A nanobody against a DUF2591 protein from Xenorhabdus

The surface this nanobody covers on a DUF2591 domain-containing protein from Xenorhabdus consists mainly of strands and their loops, with helices alongside. No binder described here has been made or assayed; all structures and outcomes are computed.

Target sequence: MKIKTSELTGRALDWAVCLAIGGTANADNTVIIPPNGVYCLLSNGAGDFTPTTNWSQSGELIERYKVKFEHSVHIWFASCKRGMLALGRTPQIAICRAVVTAQLGDEVDIPDELVEGV

Starting nanobody: QVQLQESGGGLVQAGGSLRLSCAASGRTSSIAVMGWFRKAPGKEREFVAAIIWSRGSTYYADSVKGRFAFSRDNAKNTVYLQMNSLKPEDTAVYYCVAYAPRSDDPDDDALTAYWGQGTQVTVSS

Numbering is sequential along each chain, not by an antibody scheme. Every substitution is in the binder, and each design is compared with the parent sequence, the best up to that point.

1. What do A32S in CDR1 and Y99V in CDR3 do? Prediction: a large loss, with no reliable binding pose. Binder A32 only grazes target L85, whereas Y99 rests on target S72, I75 and F77 and hydrogen-bonds to the V73 backbone. Valine probably cannot fill that space, though the substitutions are not tested separately.

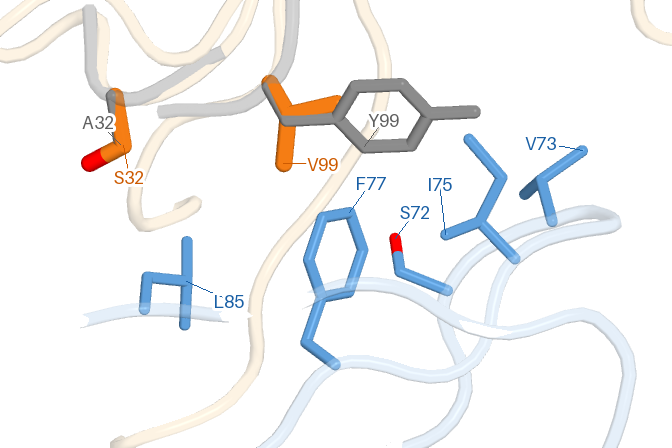
Y99V and A32S overlaid on the parent's pose near target S72, I75, F77 and L85, with old side chains gray, new ones orange and target residues blue. Only one of the repeated predictions is pictured each time, with dashes for its possible hydrogen bonds; the description keeps to bonds found in a majority of the models.

2. How does the binder fare with Y59S in CDR2 and A113L in CDR3? Prediction: it underperforms badly in silico and cannot be placed with confidence. Y59 lies against target S6, L87 and R97 and hydrogen-bonds to the L87 backbone; A113 meets target V73. Serine may leave a gap, or leucine may crowd its neighbor.

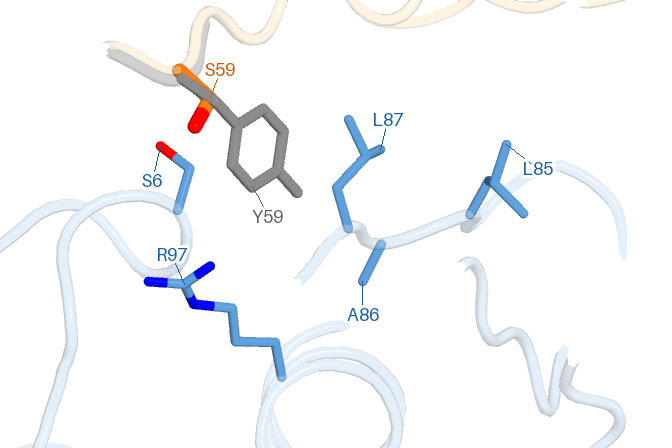
Y59S overlaid on the parent's pose near target S6, L87 and R97.

3. What follows from S57M and Y59F, both in CDR2? Prediction: the pair is deleterious. M57 reaches target T5, S6 and D106, but F59, lacking a hydroxyl, keeps only the packing on target L87. Binder I52 also leaves target L85. The added contacts apparently do not repay these losses.

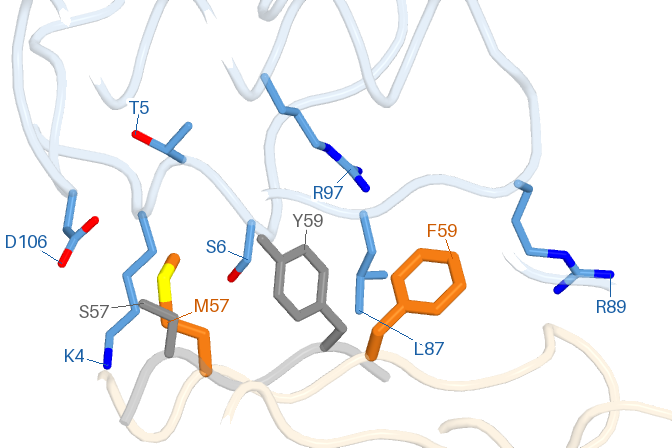
Y59F and S57M with target T5, S6, L87, R97 and D106.

4. What happens with Y99W and T112Y in CDR3? Prediction: this design outperforms the start in silico. W99 stays on target F77 and hydrogen-bonds to target S72, while Y112 makes no lasting contact. Binder F37 moves from target H74 to V73, and binder L111 and A113 give up some contact. Tryptophan, a broad ring with a hydrogen-bond donor, is the likelier cause, but both substitutions enter the parent sequence.

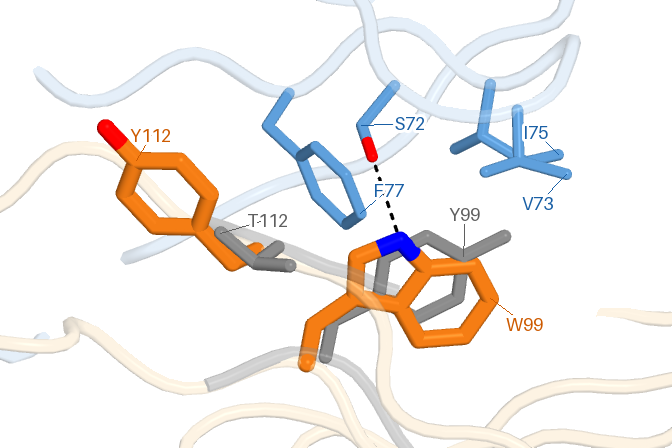
Y99W and T112Y with target S72, V73, I75 and F77.

5. What about I52R in CDR2 with P106R in CDR3? Prediction: a loss. R52 trades target L87 for M84, and adds a hydrogen bond to the target's L85 backbone and a salt bridge to its D106. Binder R106 has no steady partner. Meanwhile, binder Y59 loses its hydrogen bond to target L87 and its contact with R97, suggesting that the new polar bonds come at a neighbor's expense.

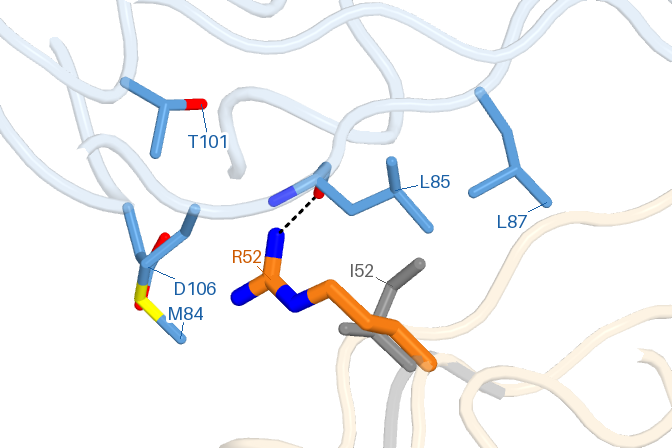
I52R with target M84, L85, L87 and D106.

6. How do S57N in CDR2 and W99S in CDR3 change things? Prediction: they are strongly deleterious, leaving no dependable pose. Binder S57 has little contact to lose, but serine at 99 removes the ring that covers target F77. Together with the first design, this suggests that 99 needs a large side chain.

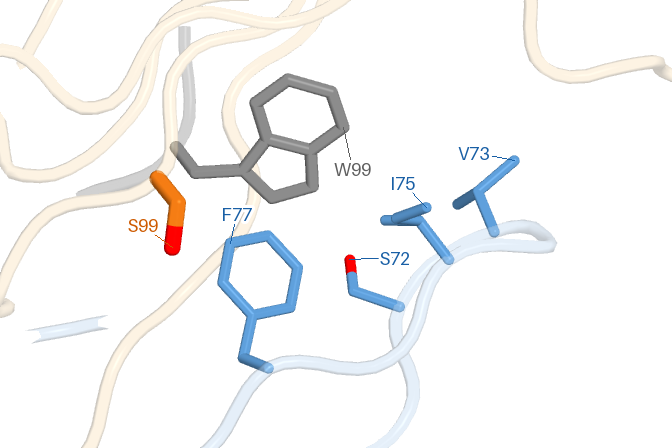
W99S with target S72, V73, I75 and F77.

7. What is the effect of V33I in CDR1 and A113T in CDR3? Prediction: a large loss, and the binder's placement becomes uncertain. V33 sits against target F77 and L87, while A113 brushes target S72 and V73. Each substitution adds a little bulk, so either site may be short of room.

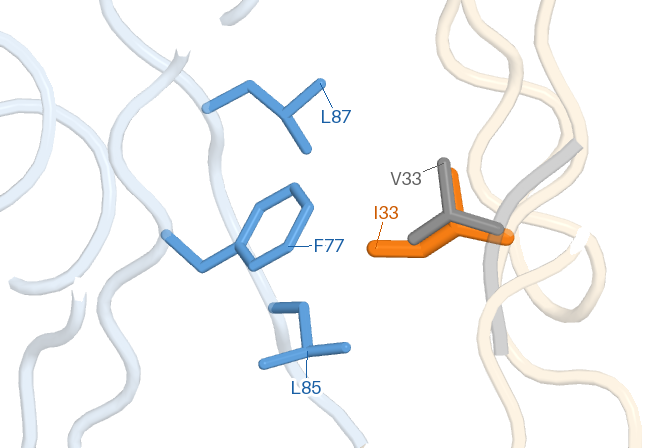
V33I with target F77, L85 and L87.

8. What comes of D109Y and L111H in CDR3? Prediction: the design underperforms in silico. Y109 leans on target K68 but cannot form aspartate's salt bridge. H111 adds hydrogen bonds to target E70 and S72, and exchanges target F77 for L85. The missing charge pair or the lost contact with F77 could outweigh those additions.

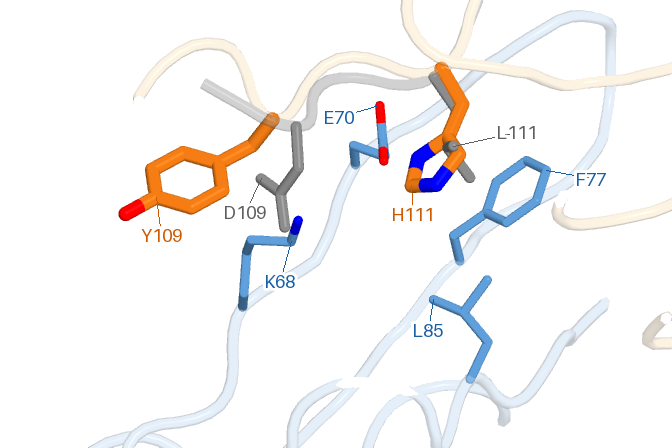
L111H and D109Y with target K68, E70, F77 and L85.

9. How does Y59N in CDR2 work with A113K in CDR3? Prediction: it is a highly deleterious combination, with no convincing pose. Short, polar asparagine seems a poor cover for target L87, and lysine brings length and charge to a spot near target V73. Either could be responsible.

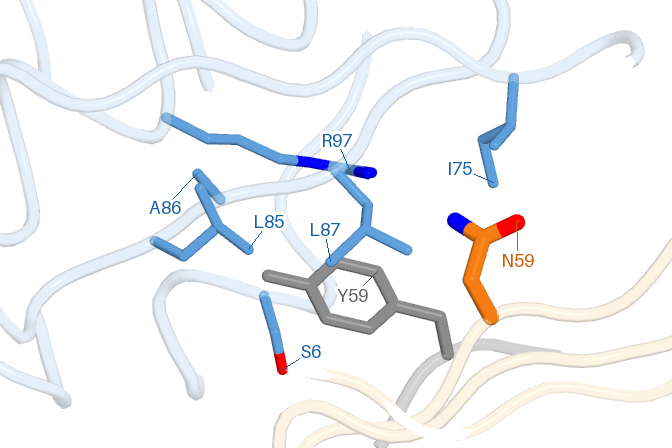
Y59N with target S6, L87 and R97.

10. What do A50R and S54V do to CDR2? Prediction: a steep loss, with the pose left unresolved. A50 lies just within reach of target L87, where a bulky cation may not fit. Valine at 54 also removes a hydroxyl from a residue that hydrogen-bonds to the target's G83 backbone.

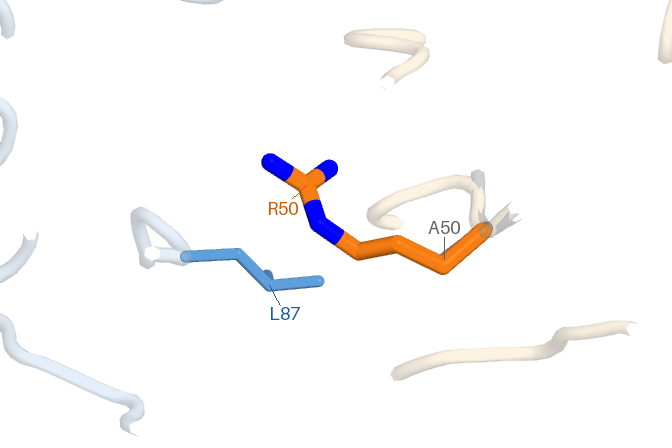
A50R overlaid on the parent's pose beside target L87.

11. What if CDR2 takes R55L and Y59R? Prediction: the binder underperforms by a wide margin in silico and finds no trustworthy pose. R55 lies along target M84 and pairs with target D106, a salt bridge leucine cannot make. Arginine at 59 would also bring positive charge near target R97, which may add to the cost.

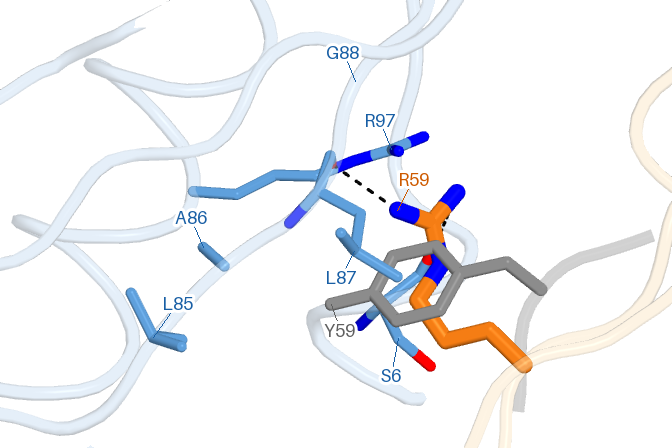
Y59R with target S6, L87, G88 and R97.

12. What results from V33F in CDR1 and Y59G in CDR2? Prediction: a large loss, without a credible pose. Both original residues contact target L87. Phenylalanine may overfill the space between it and target F77, while glycine leaves no side chain to pack at 59.

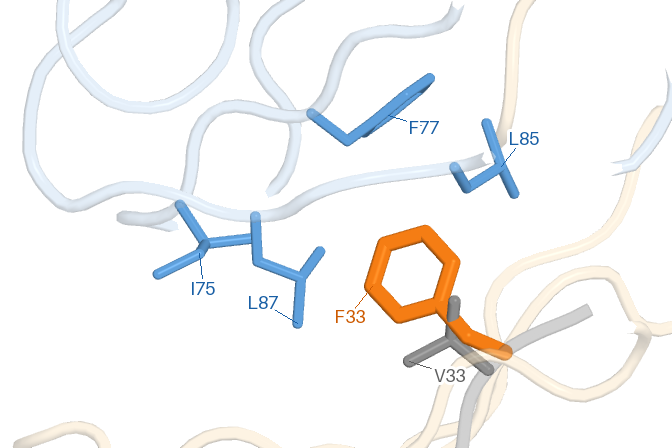
V33F with target I75, F77, L85 and L87.

13. How about S57T in CDR2 and P106W in CDR3? Prediction: the pair is about neutral, and the parent sequence is kept. Like serine, T57 only skims target S6 and D106, and binder W106 finds no steady contact. Binder Y59 picks up target A86 without evident benefit. Both substituted sites appear peripheral.

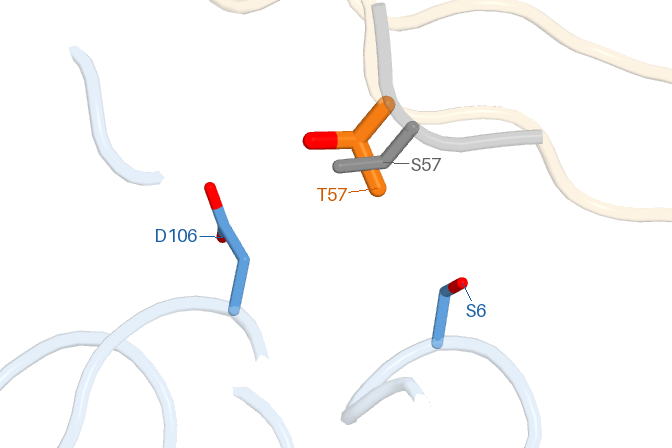
S57T with target S6 and D106.

14. Where do S54L in CDR2 and L111T in CDR3 lead? Prediction: to a large loss, with the binder shifting on the target. L54 no longer bonds to target G83. T111 hydrogen-bonds to target E70 but loses leucine's backbone bond there and its packing on E70 and F77. Threonine is probably too short to span them, though S54L may contribute.

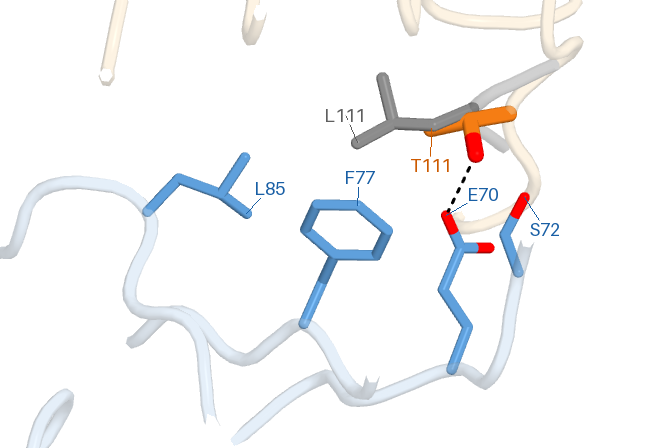
L111T with target E70, S72, F77 and L85.

15. What happens when CDR3 carries D109K and A113I? Prediction: the design is strongly deleterious. The salt bridge to target K68 disappears, and K109 sits near the like charge of target R82. I113 makes no more contact than alanine, and binder L111 stops packing on target E70. Charge reversal is the most plausible explanation.

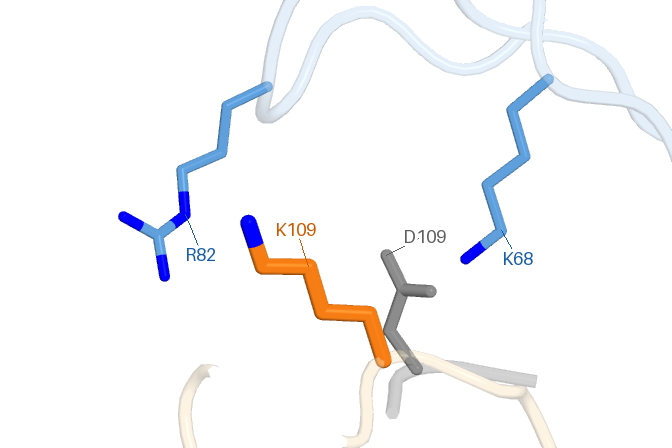
D109K with target K68 and R82.

16. How do D109H and L111I in CDR3 compare with the parent? Prediction: they underperform severely in silico, yielding no reliable pose. Histidine lacks the negative charge that complements target K68. Isoleucine branches closer to the backbone than leucine and may fit less well against target E70 and F77.

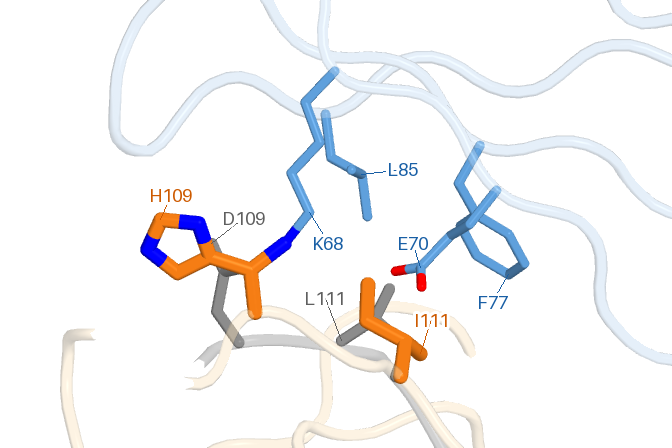
L111I and D109H with target K68, E70, F77 and L85.

17. What do Y59M in CDR2 and L111K in CDR3 bring? Prediction: a gain. M59 gives up tyrosine's hydrogen bond and its contacts with target S6 and R97, but packs on target L87 and G88. K111 keeps leucine's contacts, reaches target L85, and adds a backbone bond to S72 and a salt bridge to E70. Binder R55 and W99 gain hydrogen bonds to the target backbone, though binder I52 leaves L85. Lysine's greasy stem and charged tip seem well suited here, but the credit cannot be divided. Both substitutions join the parent sequence.

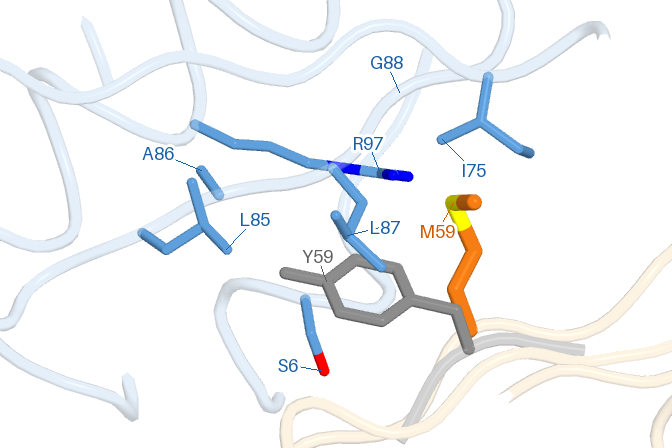
Y59M with target S6, L87, G88 and R97.

18. What is the effect of S57T and T58I in CDR2? Prediction: a large loss. T57 remains marginal, while I58 loses the backbone hydrogen bond to target S6. Binder F37, R55 and M59 also shed contacts. S57T was part of a neutral pair on the earlier parent, so T58I is the likelier cause, perhaps by displacing the backbone.

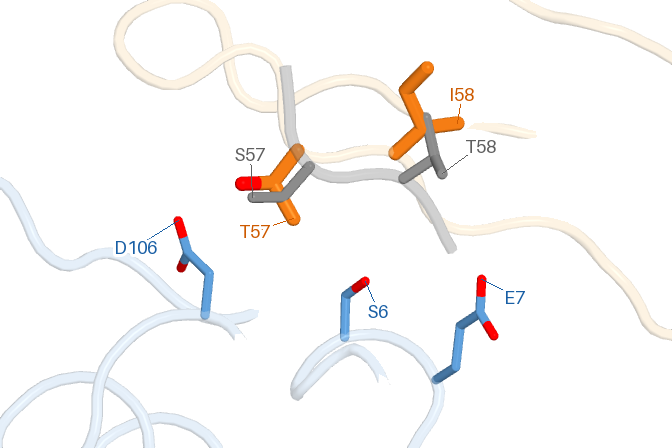
T58I and S57T with target S6, E7 and D106.

The best design overall is design 17, which carries Y59M, Y99W, L111K and T112Y. It far outperforms the start in silico, and its interface is modelled with confidence.

Final sequence: QVQLQESGGGLVQAGGSLRLSCAASGRTSSIAVMGWFRKAPGKEREFVAAIIWSRGSTMYADSVKGRFAFSRDNAKNTVYLQMNSLKPEDTAVYYCVAWAPRSDDPDDDAKYAYWGQGTQVTVSS

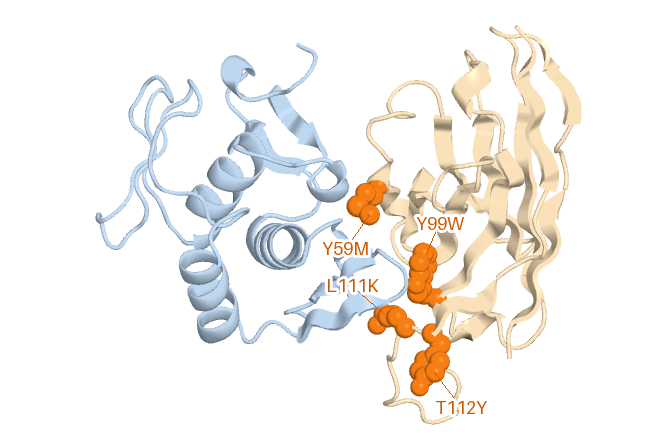
The final complex, with the target pale blue, the binder pale orange and the side chains that differ from the start as orange spheres.

What does this target want from a binder? The predictions favor close nonpolar cover of its F77 and L87, by a large aromatic at binder 99, valine at 33, isoleucine at 52, and methionine or tyrosine at 59. Binder F37, F47, A113 and W115 cover the target's V73 to I75 stretch. Around this core, they favor complementary charges: binder K111 for target E70, D109 for K68, and R55 for D106. T58, with its backbone bond to target S6, is best kept.

The predictions disfavor small residues at binder 99, small or charged ones at 59, added bulk at 33, 50 or 113, aliphatic replacements at 54, early branching at 111, and loss of the acid at 109. Because every design pairs its substitutions, these preferences remain inferences about individual positions.